Client: The target is the bacterial ribosomal processing cysteine protease Prp: MLKVRFREDGRGRLSSFSAEGHVEYAVETDDVVCAAASAILQAAWLGLQEHLQIAVEAERSPGTLRLRWGEDGRASREAQAVLGTARLAIETLARQYPQNIAVSTARD

The starting nanobody, numbered sequentially along its chain, is: QVQLVESGGGLVQAGGSLRLSCAASGFISDINNMAWYRQAPGKEREWVAAIWVKRDSIKYADSVKGRFTISRDNAKNTVYLQMNSLKPEDTAVYYCYVLSDDSYWGQGTQVTVSA

This is the structural model for those sequences.
Amino acid sequence: MLKVRFREDGRGRLSSFSAEGHVEYAVETDDVVCAAASAILQAAWLGLQEHLQIAVEAERSPGTLRLRWGEDGRASREAQAVLGTARLAIETLARQYPQNIAVSTARD
Amino acid sequence: QVQLVESGGGLVQAGGSLRLSCAASGFISDINNMAWYRQAPGKEREWVAAIWVKRDSIKYADSVKGRFTISRDNAKNTVYLQMNSLKPEDTAVYYCYVLSDDSYWGQGTQVTVSA
């Protein structure tokens, strides 16, 4: 199961996301659904990092990815649109495949 | 494994200057960006400056614009931070950050600006 967590700051602006899970023993369906979710998150990262040039702190370890950004990403309407779209897409996948993806949003 | 090592930190009076350097212990391929972060005691780490390598684009945090200059040496994967007109508020541990397929953090170098 892939676990995706978004965070909002005290003003409701998206401030980080994390993804945790292993795609190792999964049946083909699990691999495909997790791959789709990972691609959505990677596209959001690319949009922030390269398209919008927002400074992103990335932490990677086996089965875990965490991204965080500061005020420039929180205040950017374009960045919030990229992130909001990614969250909606992940939430849609989680509704369709609740055994493969869990998603939540927490506020600071 | 590749490690980032910062140097050039120290104690300086307000209005003074320091130049930070960050060198990799080995080669890092396909670098996306290189950046400086800082963390003051009791505060969260904050972004200071970055270079997006592919576009050769540079951005600064508002608090350092006009005072700090980031630069790099492509041949050695080395990044620099020239810090001018230093203020006591600039006192922090400064960290080098390099993003490629992996992310790399330095151990940090202390900068202390006295009044």

Consultant: Everything said here about structures and binding comes from computational prediction rather than measurement.

Client: What does W52T, in the binder's CDR2, do?

Consultant: It makes a poorer predicted binder than the starting design, which remains the current lead. Threonine has much less surface to bury than tryptophan, but neither design settles reliably on the target, so contacts cannot explain the drop.

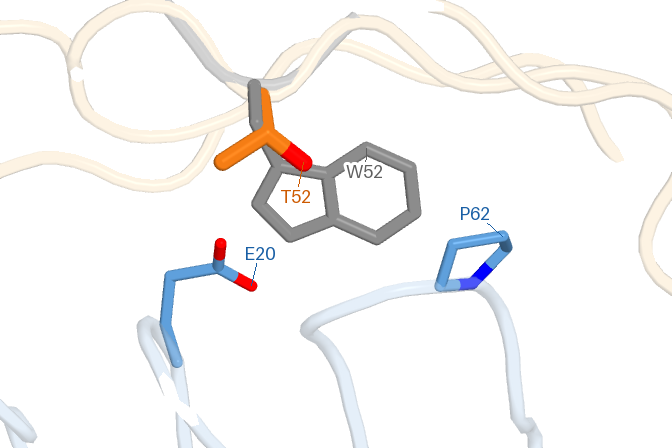
W52T near target E20 and P62, with the old binder laid onto the new pose, the old side chain gray, the new one orange and target residues blue. Throughout, dashed lines are the polar contacts of just the one model drawn; the description keeps to bonds found in a majority of the models.

Client: What about Y97D with L99M, both in CDR3?

Consultant: Predicted binding is weaker, and neither substitution is kept. An aromatic ring becomes a short acid, and a branched hydrophobic side chain becomes a flexible one. With the binder's placement uncertain before and after, the cause stays open.

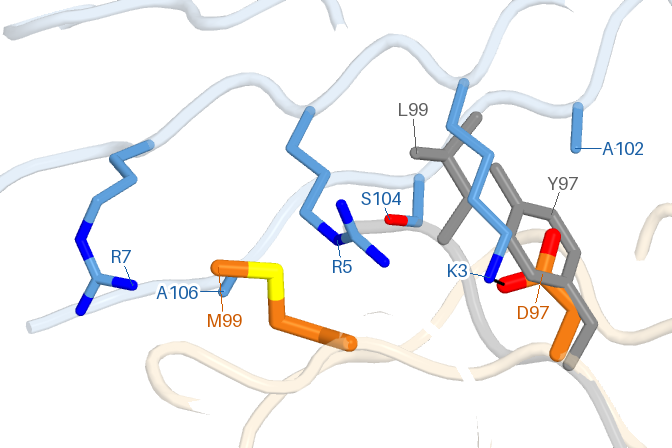
Y97D and L99M near target K3, R5, R7 and S104, with the old binder laid onto the new pose.

Client: And R55K with S57T, in CDR2?

Consultant: Predicted binding is about the same, so the current lead stands. In this variant, binder T57 rests against target Q53, while binder K55 only grazes target E50 and Q53. The starting design offers no dependable pose for comparison.

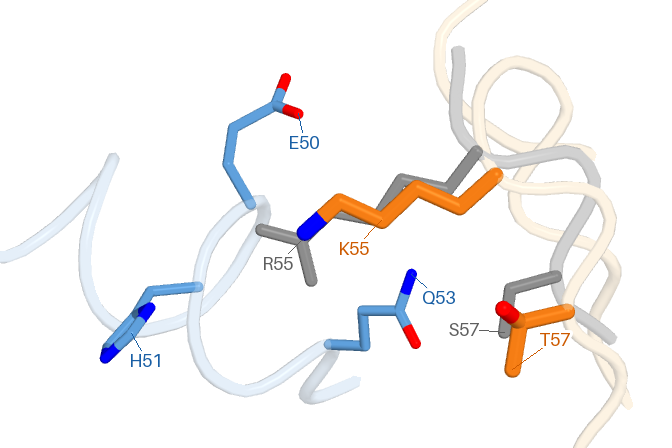
R55K and S57T beside target E50, H51 and Q53.

Client: How does K54R in CDR2 fare alongside L99N in CDR3?

Consultant: The pair gives a poorer predicted binder and is dropped. Position 54 stays positive while position 99 gains a short polar amide. Neither design has a trustworthy pose, so no particular contact accounts for the result.

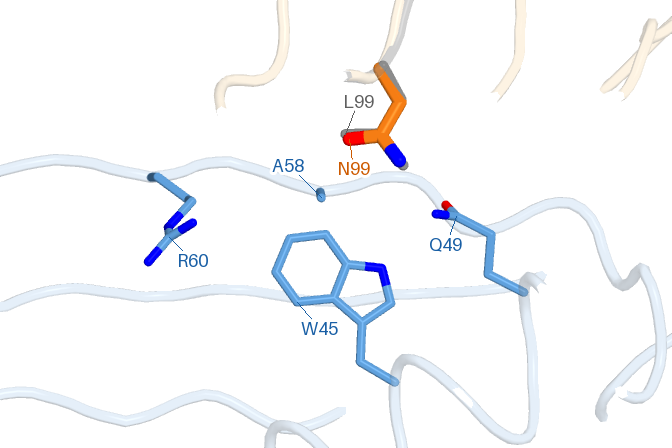
L99N with target W45, Q49, A58 and R60.

Client: And K54R alongside L99Q?

Consultant: This is a better predicted binder, and it becomes the current lead. Where the start has no settled pose, binder Q99 now hydrogen-bonds to Q49 on a target helix, and binder R54 lightly brushes target E50. This variant differs from the previous one only at position 99, so glutamine is preferred to asparagine, perhaps because its extra methylene lets the amide reach. How much K54R adds is unresolved.

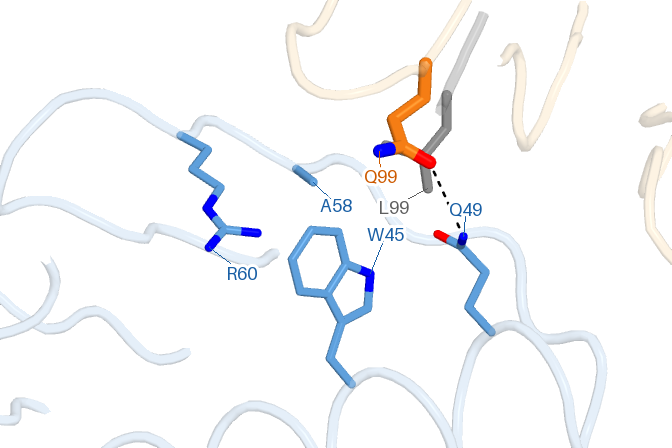
L99Q with target W45, Q49, A58 and R60.

Client: What happens on adding N32K and N33L in CDR1?

Consultant: Predicted binding becomes much stronger, and both substitutions join the current lead. Binder N33 has no consistent partner, whereas L33 sits against A55 in a target loop, a good hydrophobic match. Position 32 stays peripheral, with asparagine grazing target Q49 and lysine grazing both Q49 and E50, whose charge it complements.

Elsewhere, binder W52 gains packing against target A55, binder Y97 against target E57, and binder Q99 gains a hydrogen bond to the backbone of target V56. The whole interface seems to seat better, though neither substitution can be credited alone.

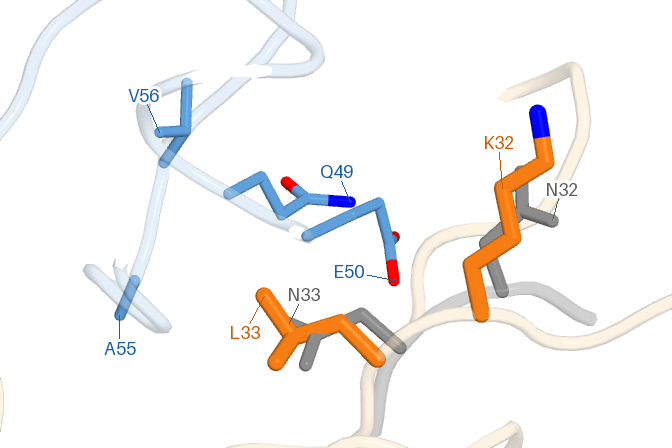
N32K and N33L beside target Q49, E50, A55 and V56.

Client: What about R54E in CDR2 with D101E in CDR3?

Consultant: There is little change in predicted binding, and the pair is not kept. Binder position 54 loses its faint contact with target E50, and either acid at binder position 101 only skims target R60. Both contacts appear marginal here, although opposing effects could be cancelling.

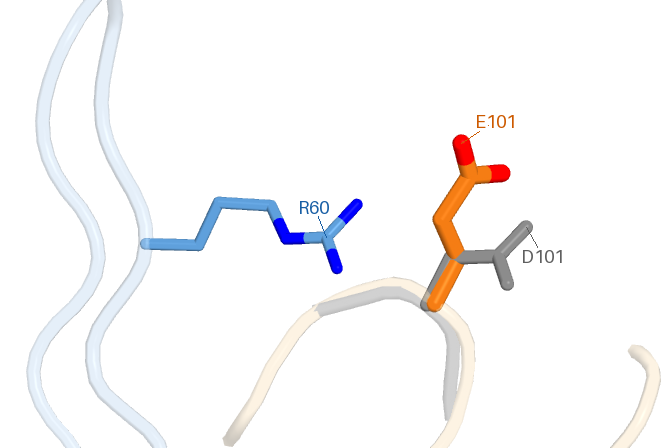
D101E beside target R60.

Client: What does Y97W do by itself?

Consultant: It yields a far poorer predicted binder, so tyrosine stays. Binder Y97 lies against E57 on a target strand and hydrogen-bonds to the backbone of the flanking V56 and A58. Tryptophan merely leans on V56. Binder W52 also loses its packing against target Q49, and binder Q99 its bond to the V56 backbone. The bulkier ring, with no hydroxyl, probably cannot reproduce tyrosine's fit.

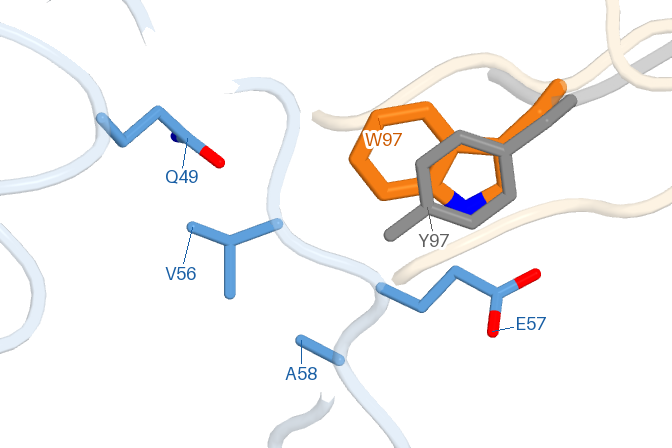
Y97W with target Q49, V56, E57 and A58.

Client: And K59Q, in CDR2?

Consultant: Predicted binding is much weaker, and the current lead is retained. Binder K59 lies along target Q53 and hydrogen-bonds to the backbone of target L52 and Q53. With glutamine, the binder can no longer be placed reliably. Lysine's reach and charged tip plausibly suit the backbone carbonyls where this helix gives way to a loop.

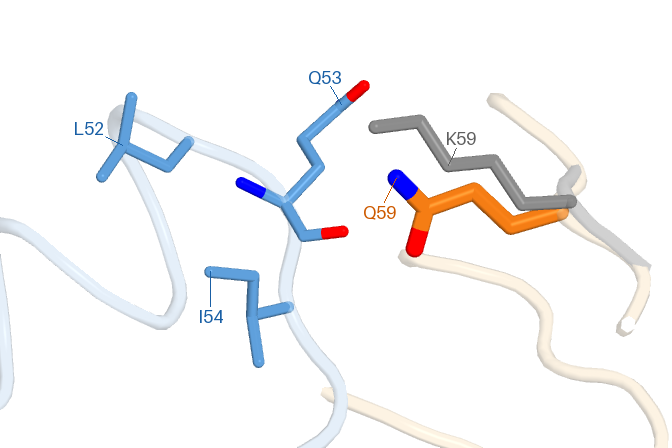
K59Q near target L52, Q53 and I54, with the variant laid onto the earlier design's pose.

Client: How about K32D, in CDR1?

Consultant: That makes a much poorer predicted binder, so lysine remains. Binder K32 makes only glancing contact with target Q49 and E50, yet aspartate leaves the pose uncertain. Such light contacts hardly explain so large a loss, although repulsion from target E50 is a reasonable guess.

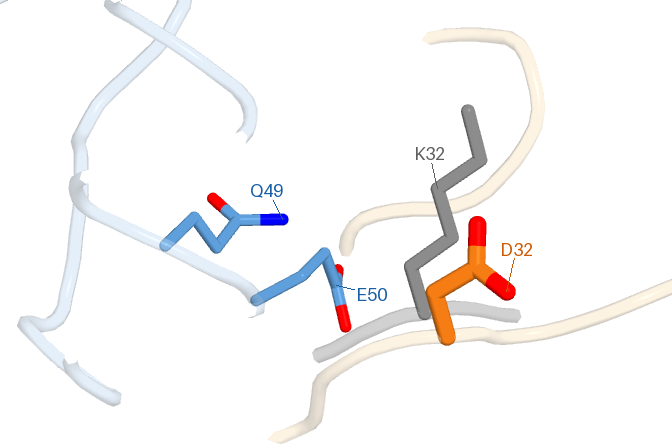
K32D near target Q49 and E50, with the variant laid onto the earlier design's pose.

Client: What does R55K do on its own?

Consultant: Predicted binding is essentially unchanged, and the current lead keeps arginine. Either side chain hydrogen-bonds to the backbone of target E50, suggesting that both long, positive donors serve. Binder Q99 also gains packing against target W45, with no clear overall benefit.

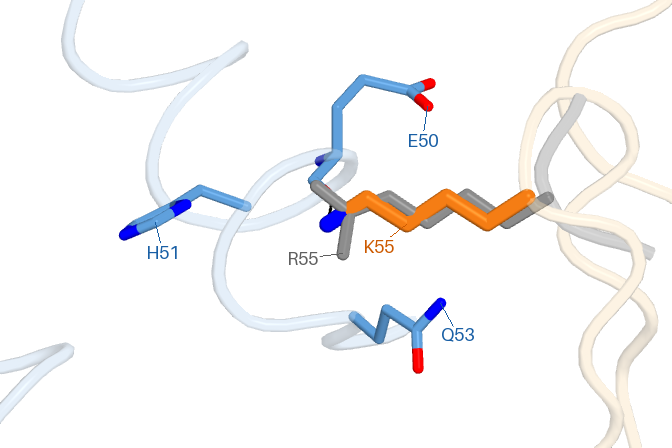
R55K beside target E50, H51 and Q53.

Client: What comes of S57T together with Y97F?

Consultant: Much weaker predicted binding, so both are discarded. Binder T57 preserves serine's hydrogen bond to target Q53 and adds packing there. Binder F97, however, only grazes target V56 and A58, giving up tyrosine's backbone bonds and its packing against E57. Binder L33 also loses its packing against target A55, and binder Q99 its bonds to target Q49 and V56. The missing hydroxyl is the likely cause, though this step does not isolate it.

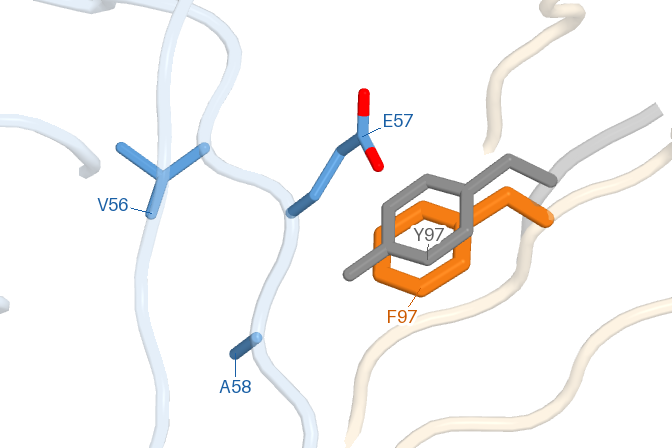
Y97F with target V56, E57 and A58.

Client: And R54H together with Y97F?

Consultant: This too is a far poorer predicted binder, and the current lead holds. Binder H54 lacks arginine's slight contact with target E50. Binder F97 again only skims target V56 and A58, with the same losses at binder L33 and Q99. Seeing this pattern with a different companion substitution strengthens the inference that the hydroxyl matters.

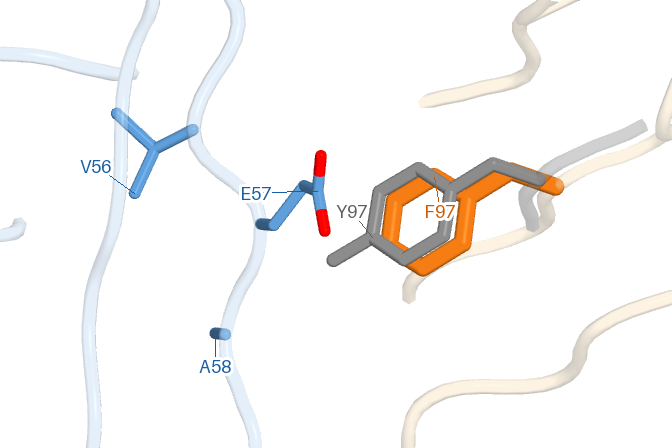
Y97F, from the variant with R54H, beside target V56, E57 and A58.

Client: What about W52F with Y97K?

Consultant: Predicted binding is far weaker, and the pair is not carried forward. Binder F52 retains tryptophan's packing against target Q49, Q53, I54 and A55 but lacks its hydrogen bond to the Q49 backbone. Binder K97 still bonds to the backbone of target V56, but loses tyrosine's contacts with E57 and A58. Binder L33's packing against target A55 and binder Q99's bond to target V56 also disappear. From this step alone, either substitution could be responsible.

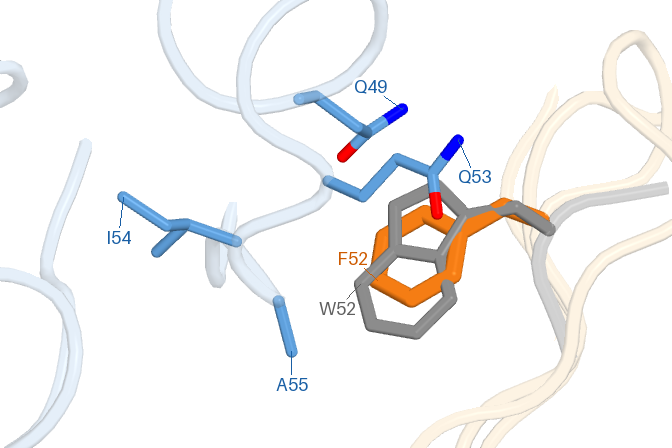
W52F, from the variant with Y97K, beside target Q49, Q53, I54 and A55.

Client: How does W52Y fare?

Consultant: It is a much poorer predicted binder and is set aside. Binder W52 nestles among target Q49, Q53, I54 and A55 and bonds to the Q49 backbone, whereas the tyrosine variant has no dependable pose. Its hydroxyl may fit badly in that patch, but there are no contacts to confirm this.

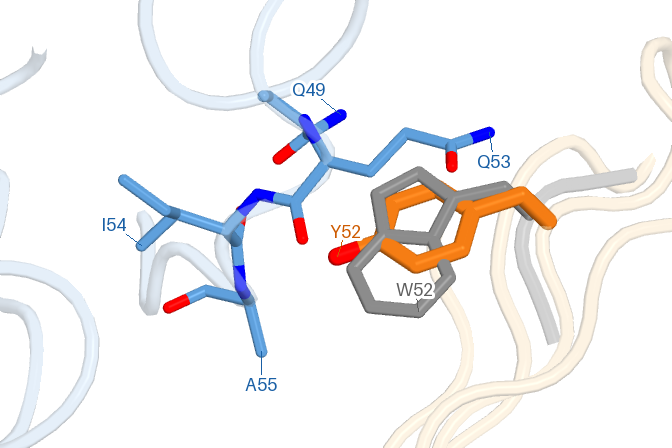
W52Y near target Q49, Q53, I54 and A55, with the variant laid onto the earlier design's pose.

Client: And W52F alone?

Consultant: Predicted binding is stronger, making this the current lead. Phenylalanine gives up the bond to the backbone of target Q49 but keeps the packing against Q49, Q53, I54 and A55, and binder L33 now presses against target Q49 as well. A compact, nonpolar ring may let its neighbor settle closer, with threonine perhaps too small and tyrosine too long or polar at its tip. This step also points to Y97K as the source of the loss when the two are combined.

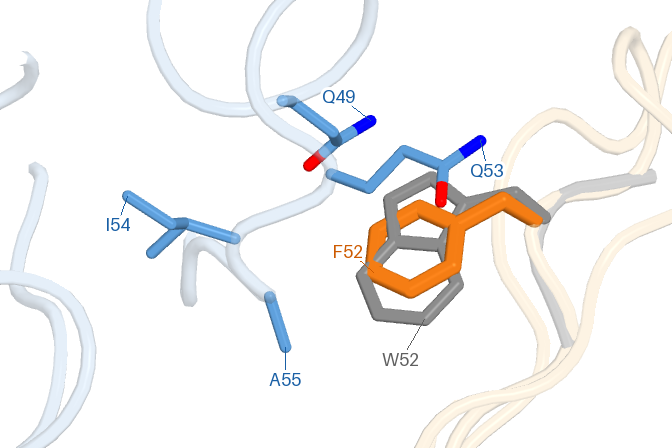
W52F beside target Q49, Q53, I54 and A55.

Client: Which design is best overall?

Consultant: The one carrying N32K, N33L, W52F, K54R and L99Q. It is a far better predicted binder than the start, with a confidently modelled interface. Its sequence is: QVQLVESGGGLVQAGGSLRLSCAASGFISDIKLMAWYRQAPGKEREWVAAIFVRRDSIKYADSVKGRFTISRDNAKNTVYLQMNSLKPEDTAVYYCYVQSDDSYWGQGTQVTVSA

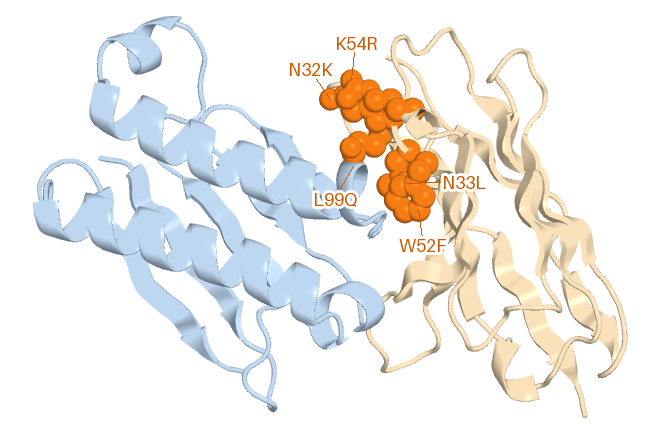
The whole final complex, with the target pale blue, the binder pale orange and the side chains that differ from the start as orange spheres.

Client: So what does this target want from a binder?

Consultant: The predictions favor nonpolar packing around target A55, bordered by hydrogen bonds to exposed backbone. Binder L33 and F52 supply that packing. Tyrosine is strongly preferred at binder position 97, where it spans target V56 to A58. Glutamine suits binder position 99, bonding to target Q49 and V56 and resting against W45.

Near the end of the target helix, from E50 to Q53, the predictions favor lysine at binder positions 32 and 59 and accept arginine or lysine at 55, while binder S57 bonds to target Q53. Binder R54 forms a salt bridge with target E50 in the final model, though that position seems more tolerant.

The framework also makes contacts, which no step tests. Binder Y37 and W105 lie against target E57, and binder W47 against target A55 and D72. Salt bridges join binder E44 to target R68 and R74, and binder R45 to target E57, although R45 also sits near the like-charged target R68.

In the binder, the predictions argue against replacing Y97, and against aspartate at 32, threonine or tyrosine at 52, glutamine at 59 and asparagine at 99.